Engineer: Which sequences do we begin with?

Analyst: The target is a c-type cytochrome from Bauldia litoralis, a member of a family of heme proteins that carry electrons. The binder is an antibody Fv, and each chain is numbered sequentially from its first residue.

Target sequence: MPERGYLYAEANCTECHAIDRGDYDSPYYGAPAFSEIANVPAMSELALYSFFQTPHPTMPNLIVPPGDIRDLVAYIRSLRK
Starting design: VH: EVQLVQSGAEVKKPGESLKISCQAFGYDSKKNSTEWIRQMPGQGLEWIGLILDFKGATNYNENFKGQATLSADKSSSTAYLQWSSLKASDTAMYFCARLPPSRDRPGILEYWGQGTMVTVSS VL: DVVMTQTPLSLPVTPGEPASISCTSGQSVVDILGYTMLHWYLQKPGQSPKLLIYKVSNRLSGVPDRFSGSGSGTDFTLKISRVEAEDVGVYFCSQNAHNPITFGQGTKLEIK

Here is the predicted structure of the unmutated complex.
Amino acid sequence: MPERGYLYAEANCTECHAIDRGDYDSPYYGAPAFSEIANVPAMSELALYSFFQTPHPTMPNLIVPPGDIRDLVAYIRSLRK
Amino acid sequence: EVQLVQSGAEVKKPGESLKISCQAFGYDSKKNSTEWIRQMPGQGLEWIGLILDFKGATNYNENFKGQATLSADKSSSTAYLQWSSLKASDTAMYFCARLPPSRDRPGILEYWGQGTMVTVSS
Amino acid sequence: DVVMTQTPLSLPVTPGEPASISCTSGQSVVDILGYTMLHWYLQKPGQSPKLLIYKVSNRLSGVPDRFSGSGSGTDFTLKISRVEAEDVGVYFCSQNAHNPITFGQGTKLEIK
Repeated sequence: MPERGYLYAEANCTECHAIDRGDYDSPYYGAPAFSEIANVPAMSELALYSFFQTPHPTMPNLIVPPGDIRDLVAYIRSLRK
Repeated sequence: EVQLVQSGAEVKKPGESLKISCQAFGYDSKKNSTEWIRQMPGQGLEWIGLILDFKGATNYNENFKGQATLSADKSSSTAYLQWSSLKASDTAMYFCARLPPSRDRPGILEYWGQGTMVTVSS
Repeated sequence: DVVMTQTPLSLPVTPGEPASISCTSGQSVVDILGYTMLHWYLQKPGQSPKLLIYKVSNRLSGVPDRFSGSGSGTDFTLKISRVEAEDVGVYFCSQNAHNPITFGQGTKLEIK
């Protein structure tokens, strides 16, 4: 659910990421804005889900429960133009 | 202009611990991370891990979990690498590196410290 | 771990001649934004590594235009159109799309 995804992101992601629609100015230079991610051409739900399930060097390995991943993906995809 | 200055060379015996520092100087208007890379003599580069200086969250290369510990002191703009129970095979040059404050080059290690040579010998 | 394989490992070059270094990644190095996160560093003797080229083909400010990067998929190339004495050192390719960050073995460029 996009609404639940936003609440999760607000609680867990905003120290590093810009999460609001049209906000491209992340507090941490290593963290892309959610709007940047959402607007990658052909960014699929599966691709996003896969990214949250694999470790990345610039994003510490935080444990995100599978249900919260789905909600985050839904929120991020809602930011597409 | 960002500059990274590391603590001086160290000579250690096997079983001893290590703590080296990396102090950042210069203007930085955004939050950043510090990454650590080592180079054994005559060898290539190995990534040890990163720390988000502003929150203390870490991400380690699995090969170095349990040996390396990263920490940071925000008030002094200093990051630390600690290494427990050194072995002769830990003899290496240890580098810190940081991201540029630029959207044009996100996630790319542009600023490097001068290196700290650590020699572990019996 | 993503294995980065460089060839050659040793590259003796006559001054003024071109040089070419190959880097092959064991898997795709494209990040979530669609950028190919393949970078080239030069480590001159006694120095820290210095970034030359980021994201395949982008020269860092101050890097001479005789350096160029290219490639796609998993195969990448650094070219030096005319080697100068100051180009001596070890060249590393690197990827930071996947944890852990990995580097190629290095290519030692020497003047013969």

The structures here are computed, and a change in binding is judged by how a structure prediction model scores the interface, not by a laboratory measurement.

Engineer: What does the site look like?

Analyst: It is a loop-rich surface with exposed tyrosines and prolines, plus a few acidic residues. In the starting model, heavy-chain Lys30 and Arg103 form salt bridges with target Asp25, and Arg103 also pairs with Glu36. Heavy-chain Lys55 pairs with target Glu15. Heavy-chain Leu52, Phe54 and Leu99 cover target Tyr28, while light-chain Ile32 and Leu33 sit against an apolar patch that includes target Ile37.

Engineer: Step 1 combines heavy-chain K30I and T58R with light-chain I32P and A97F. What happens?

Analyst: Heavy-chain Lys30, in CDR-H1, pairs with target Asp25, hydrogen-bonds to the backbone of Ser26 and lies against Tyr29. Light-chain Ile32, in CDR-L1, contacts target Ile37 and Phe51. Heavy-chain Thr58 and light-chain Ala97 only graze Pro60 and Pro57. The combination is inferior by the score, so the starting design remains the incumbent. The model gives no reliable placement for the new side chains. Losing the positive charge at 30 may hurt, but four replacements came together and none can be singled out.

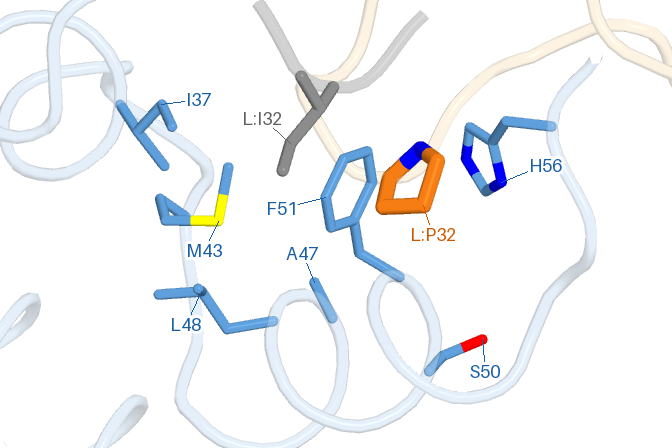
Light-chain I32P near target Ile37, Met43, Ala47, Leu48, Ser50, Phe51 and His56, with the old side chain gray, the new one orange and target residues blue. These views use one predicted model apiece and draw its polar contacts as dashes; the discussion ignores those that don't recur across predictions.

Engineer: Step 2 puts leucine at the same lysine: heavy-chain K30L + P100L + P101T + P106G. Does that fare differently?

Analyst: The three prolines are in CDR-H3. Pro101 rests on target Tyr29, and Pro100 and Pro106 touch it lightly. By the model, this variant is less likely to bind, and the incumbent stands. Its pose is too uncertain to read new contacts from. Leucine, like isoleucine, cannot pair with Asp25, though the proline changes could equally be responsible.

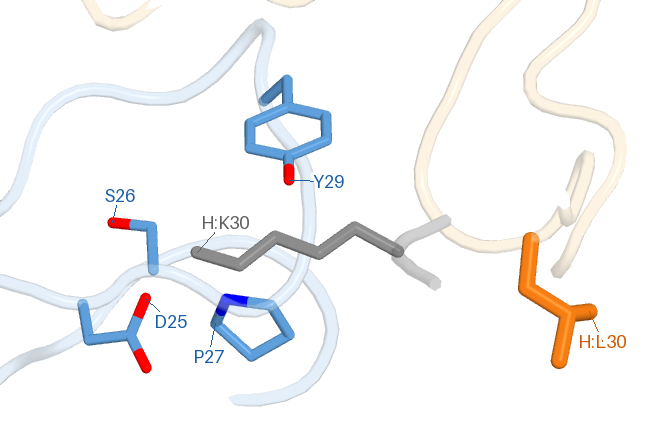
Heavy-chain K30L, with the variant laid onto the earlier design's pose, near target Asp25, Ser26, Pro27 and Tyr29.

Engineer: Step 3 tries a small polar residue there: heavy-chain K30T + P101K + S102K, with light-chain I101N. Is polarity enough?

Analyst: Heavy-chain Ser102 starts with a slight touch on target Tyr29, and light-chain Ile101, in CDR-L3, has no lasting contact. The result is about level with the incumbent, which is kept. Thr30 makes no stable contact, and Lys101 and Lys102 merely brush Tyr29. Heavy-chain Lys31 also loses its backbone hydrogen bond with Pro27. The contacts don't explain why these losses cost so little, so Lys30 can't be called indispensable.

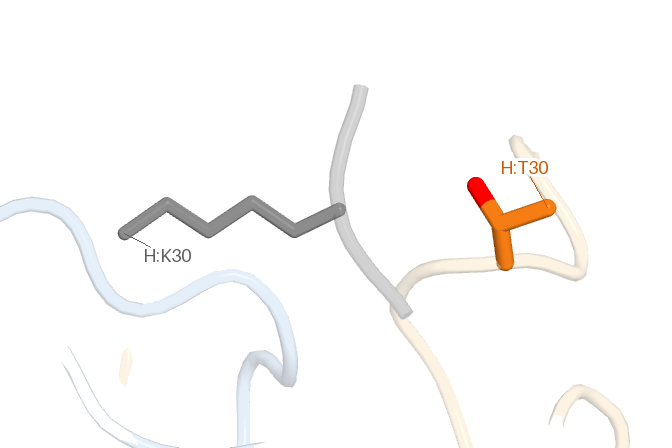
Heavy-chain K30T, with the old binder laid onto the new pose; no target residue is close enough to be drawn.

Engineer: Step 4 is a single replacement, heavy-chain K31R. Does swapping one basic residue for another matter?

Analyst: Lys31, in CDR-H1, lies against target Pro27 and Tyr28 and shares a backbone-to-backbone hydrogen bond with Pro27. K31R is superior by the score and becomes the incumbent. Arg31 keeps those contacts, adds a backbone-to-backbone bond with Tyr29, and its side chain hydrogen-bonds to the backbone of Glu15. The larger basic side chain probably helps it reach this acidic corner.

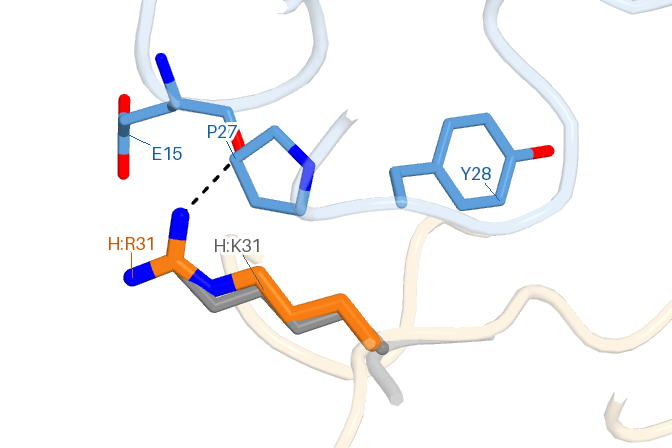
Heavy-chain K31R near target Glu15, Pro27 and Tyr28.

Engineer: Step 5 reverses that, with heavy-chain R31K + K55M and light-chain I32F + A97S. Is the gain lost?

Analyst: In the incumbent, heavy-chain Lys55, in CDR-H2, forms a salt bridge with target Glu15. Overall, this variant is computed to be neither favorable nor unfavorable, so Arg31 stays. Lys31 now pairs with Glu15 itself, while Met55 only skims Glu15 and Cys16. Light-chain Phe32 keeps Ile37 and Phe51 and adds Met43 and Leu48; Ser97 still brushes Pro57. The larger aromatic ring may offset losses elsewhere, but the mixture cannot settle that.

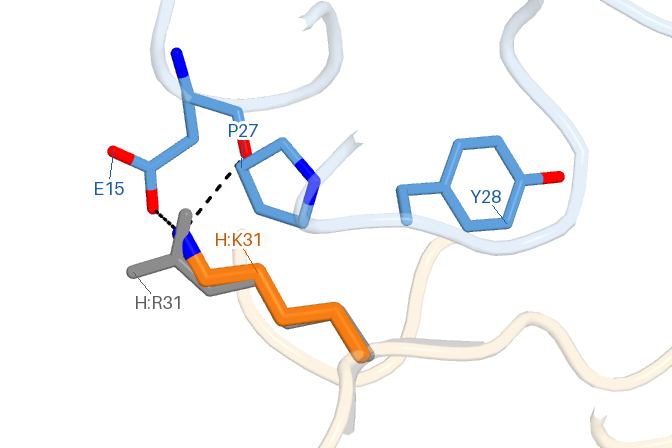
Heavy-chain R31K near target Glu15, Pro27 and Tyr28.

Engineer: Step 6 stays in the heavy chain: L52Y + N59I + P101I + S102Q. How does it do?

Analyst: Leu52, in CDR-H2, contacts target Tyr28 and Pro60, and Asn59 also lies on Pro60. Pro101 touches Tyr29 and hydrogen-bonds to it through its backbone. The set is predicted to destabilize the complex by a large margin, and the incumbent remains. No trustworthy pose emerges for any of the four new residues, so neither the culprit nor the mechanism can be identified.

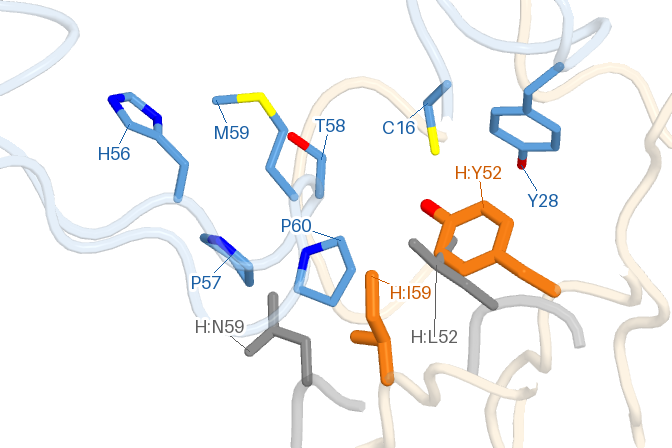
Heavy-chain N59I and L52Y near target Cys16, Tyr28, His56, Pro57, Thr58, Met59 and Pro60.

Engineer: Step 7 joins heavy-chain D28E + P106R with light-chain G34L. What do those positions do beforehand?

Analyst: Heavy-chain Asp28, in CDR-H1, hydrogen-bonds to target Tyr29. Heavy-chain Pro106 and light-chain Gly34, in CDR-L1, have no steady contact. Together the replacements are predicted to stabilize the complex, and all three are carried forward. Arg106 forms a salt bridge with target Glu36 and lies along Gly30 and Pro32. Leu34 reaches Val40, and Glu28 now rests against Tyr29. New charge pairing and apolar contact plausibly both help, but their shares are unknown.

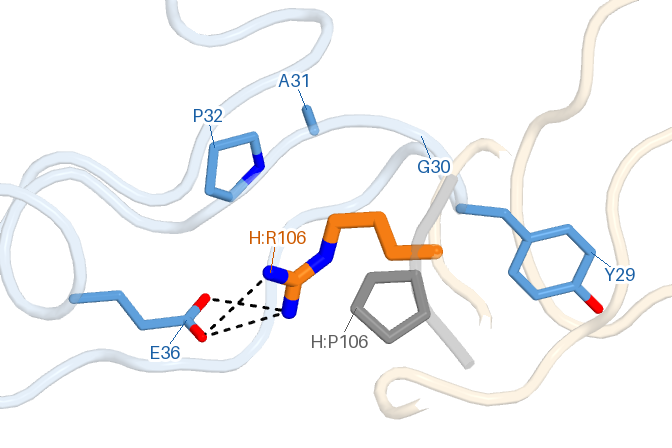
Heavy-chain P106R near target Tyr29, Gly30, Ala31, Pro32 and Glu36.

Engineer: Step 8 isolates heavy-chain L52A. How much does that side chain matter?

Analyst: Leu52 still contacts target Tyr28 and Pro60. Cutting it back to alanine is computed to be unfavorable, so leucine stays. Ala52 holds no lasting contact with the target. Arg31 picks up a salt bridge with Asp25, but Lys30 loses its own. The likely reason is lost apolar bulk, as alanine is too small to fill leucine's place.

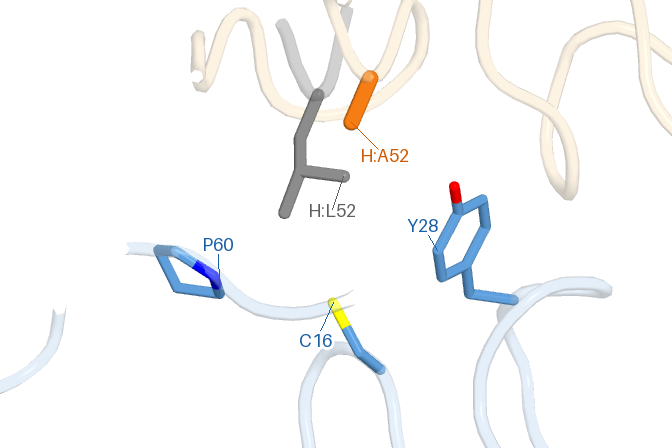
Heavy-chain L52A near target Cys16, Tyr28 and Pro60.

Engineer: Step 9 is heavy-chain A57D alone. Does a negative charge disturb CDR-H2?

Analyst: Ala57 sits on target Pro60. The score barely distinguishes the two versions, and the incumbent keeps alanine. Asp57 still contacts Pro60, which may be why the added charge makes little difference.

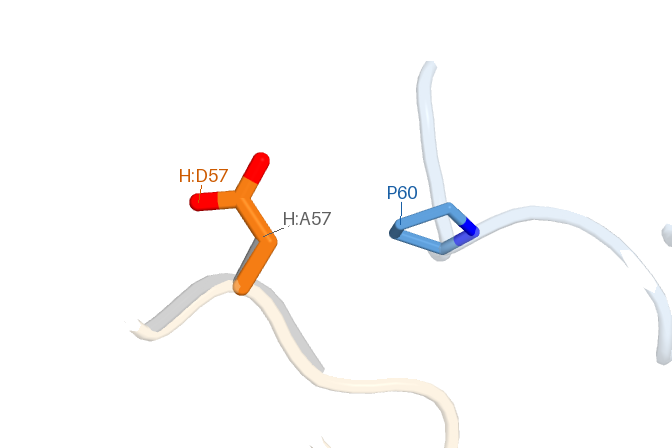
Heavy-chain A57D near target Pro60.

Engineer: Step 10 takes heavy-chain K55M by itself. Surely the salt bridge counts?

Analyst: Lys55 pairs with target Glu15 and lies against it. Even so, the model finds K55M no more and no less likely to bind, and lysine remains in the incumbent. Met55 has only faint contact with Glu15 and Cys16. Arg31 also reaches Glu15, so a second basic residue may be partly redundant.

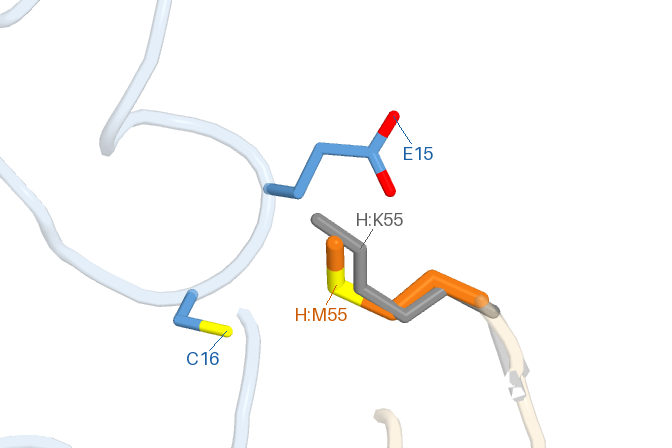
Heavy-chain K55M near target Glu15 and Cys16.

Engineer: Step 11 combines heavy-chain E28D + N59D + P101K with light-chain A97L. What is at stake?

Analyst: Asn59 now touches target Pro60, and its side chain hydrogen-bonds to the backbone of His56 and Met59. Glu28 and Pro101 rest on Tyr29, and light-chain Ala97 grazes His56 and Pro57. This variant is inferior by the score and is set aside. Asp59 keeps Pro60 but loses both hydrogen bonds. Asp28 regains its bond to Tyr29, Lys101 stays on that tyrosine, and Leu97 just reaches Pro57. Trading a neutral amide for a charge at 59 is one possible cause among four.

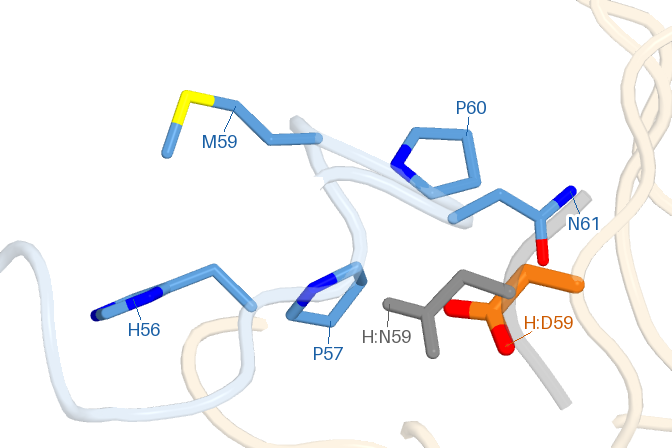
Heavy-chain N59D near target His56, Pro57, Met59, Pro60 and Asn61.

Engineer: Step 12 returns to heavy-chain position 52 with L52F. Can an aromatic ring replace leucine?

Analyst: The leucine it replaces contacts target Tyr28 and Pro60. L52F comes out roughly even, so the incumbent is unchanged. Phe52 holds both residues and adds Met59, while Ala57 and Asn59 lose contact with Pro60. Phenylalanine probably suffices because it preserves the apolar bulk that alanine lacks.

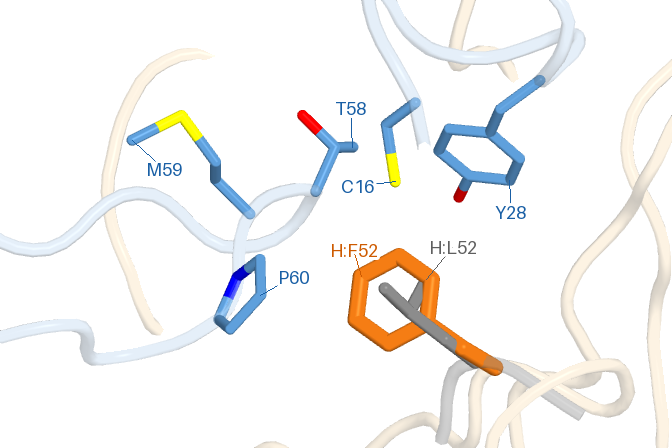
Heavy-chain L52F near target Cys16, Tyr28, Thr58, Met59 and Pro60.

Engineer: Step 13 pairs heavy-chain K55M + A57D with light-chain V30L + I101T. What does the combination do?

Analyst: Before the change, Lys55 pairs with target Glu15, Ala57 touches Pro60, light-chain Ile101 touches Pro57, and light-chain Val30 has no steady contact. The four together are more likely to bind, by the model, and become part of the incumbent. Met55 lies against Glu15, Asp57 stays on Pro60, Leu30 lightly meets Phe51, and Thr101 keeps a weak touch on Pro57. Arg31 gains a salt bridge with Glu15, which may make up for the lost lysine. K55M and A57D were each neutral alone, so the source of the gain is unresolved.

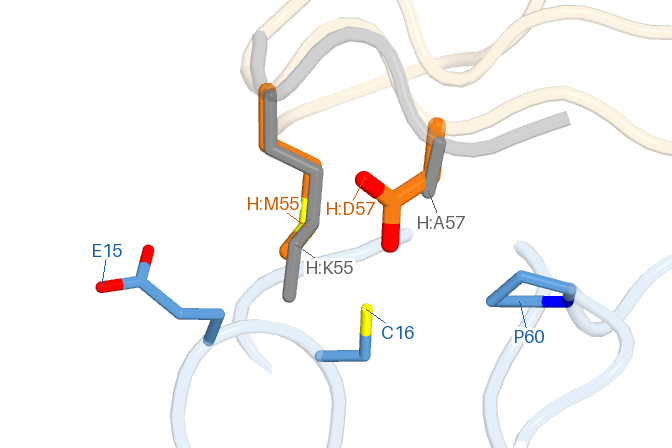
Heavy-chain K55M and A57D near target Glu15, Cys16 and Pro60.

Engineer: Step 14 uses heavy-chain N59I with light-chain I32R + N96H. What do the old residues contribute?

Analyst: The side chain of Asn59 hydrogen-bonds to target Asn61 and to the backbone of His56 and Pro57. Light-chain Ile32 contacts Ile37, Leu48 and Phe51, and light-chain Asn96 grazes Pro57. The trio is predicted to destabilize the complex, so the incumbent holds. Ile59 swaps its hydrogen bonds for contact with Thr58 and Pro60. Arg32 bonds to Thr54 and nearby backbone but leaves Ile37 and Leu48; His96 changes little. A charge suits that apolar patch poorly, which may contribute.

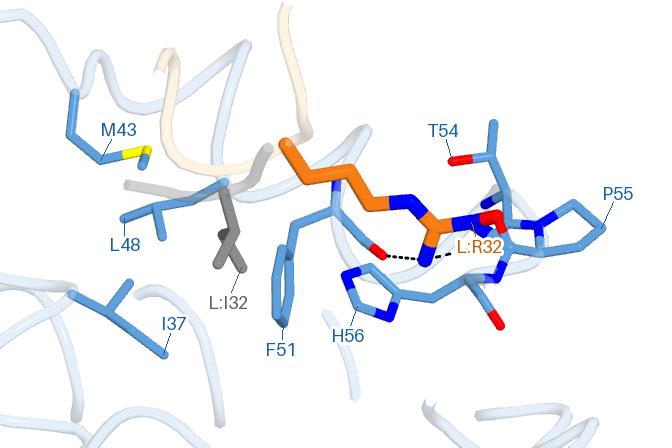
Light-chain I32R near target Ile37, Met43, Leu48, Phe51, Thr54, Pro55 and His56.

Engineer: Step 15 is light-chain L60F, in CDR-L2. Does it reach the target?

Analyst: Leu60 has no steady contact with the target. The replacement is a near tie with the incumbent, and leucine is retained. Phe60 makes no stable contact either, so a small effect is unsurprising.

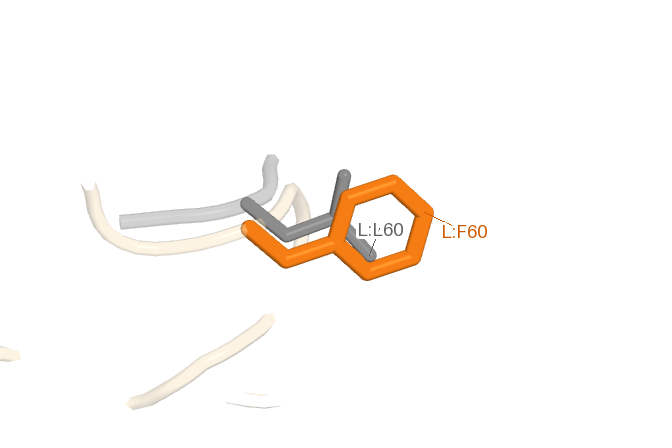
Light-chain L60F; no target residue is close enough to be drawn.

Engineer: Which design stands as the overall best?

Analyst: It is the incumbent from step 13, carrying heavy-chain D28E + K31R + K55M + A57D + P106R and light-chain V30L + G34L + I101T. It is far superior to the starting design by the score, though its modelled interface is only moderately confident.

Final design: VH: EVQLVQSGAEVKKPGESLKISCQAFGYESKRNSTEWIRQMPGQGLEWIGLILDFMGDTNYNENFKGQATLSADKSSSTAYLQWSSLKASDTAMYFCARLPPSRDRRGILEYWGQGTMVTVSS VL: DVVMTQTPLSLPVTPGEPASISCTSGQSVLDILLYTMLHWYLQKPGQSPKLLIYKVSNRLSGVPDRFSGSGSGTDFTLKISRVEAEDVGVYFCSQNAHNPTTFGQGTKLEIK

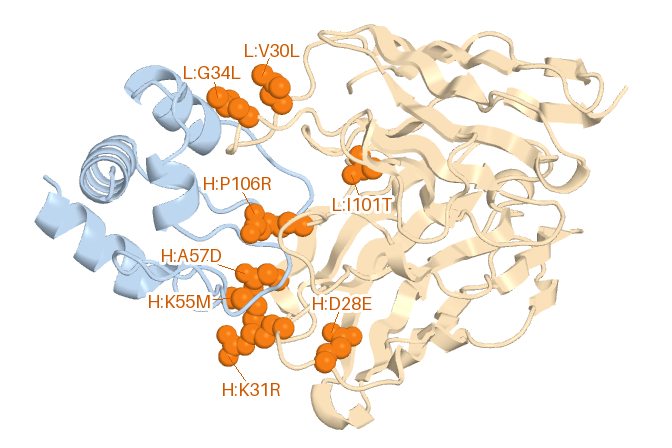
The whole final complex, with the target pale blue, the binder pale orange and side chains that differ from the start shown as orange spheres.

Engineer: So what does this target want from a binder?

Analyst: The predictions favor basic side chains facing its acidic residues. At heavy-chain 31, arginine is the clearest case, since K31R improved the score alone; lysine there was level in a mixed step. Arginine at heavy-chain 106 pairs with target Glu36, but its benefit was seen only alongside other replacements. Lys30 pairs with Asp25, yet a mixture containing threonine there held level, so its importance is uncertain.

Heavy-chain 52 needs apolar bulk against target Tyr28 and Pro60: leucine or phenylalanine serves, and alanine is too small. On the light chain, apolar residues at 32, 33 and 34 suit the patch around target Ile37, Val40 and Phe51. Proline and arginine at 32 appeared only in losing combinations, while phenylalanine appeared in a level one.

Asparagine at heavy-chain 59 looks worth keeping for its hydrogen bonds around target His56 and Pro57, though every replacement there was tested in company. Heavy-chain 55 and 57 are more tolerant: methionine and aspartate were neutral singly and part of a favorable set together.

The predictions advise against trimming heavy-chain 52, and more tentatively against placing a charge at light-chain 32 or giving up Asn59. Changes far from the target, such as light-chain L60F, offer little to gain.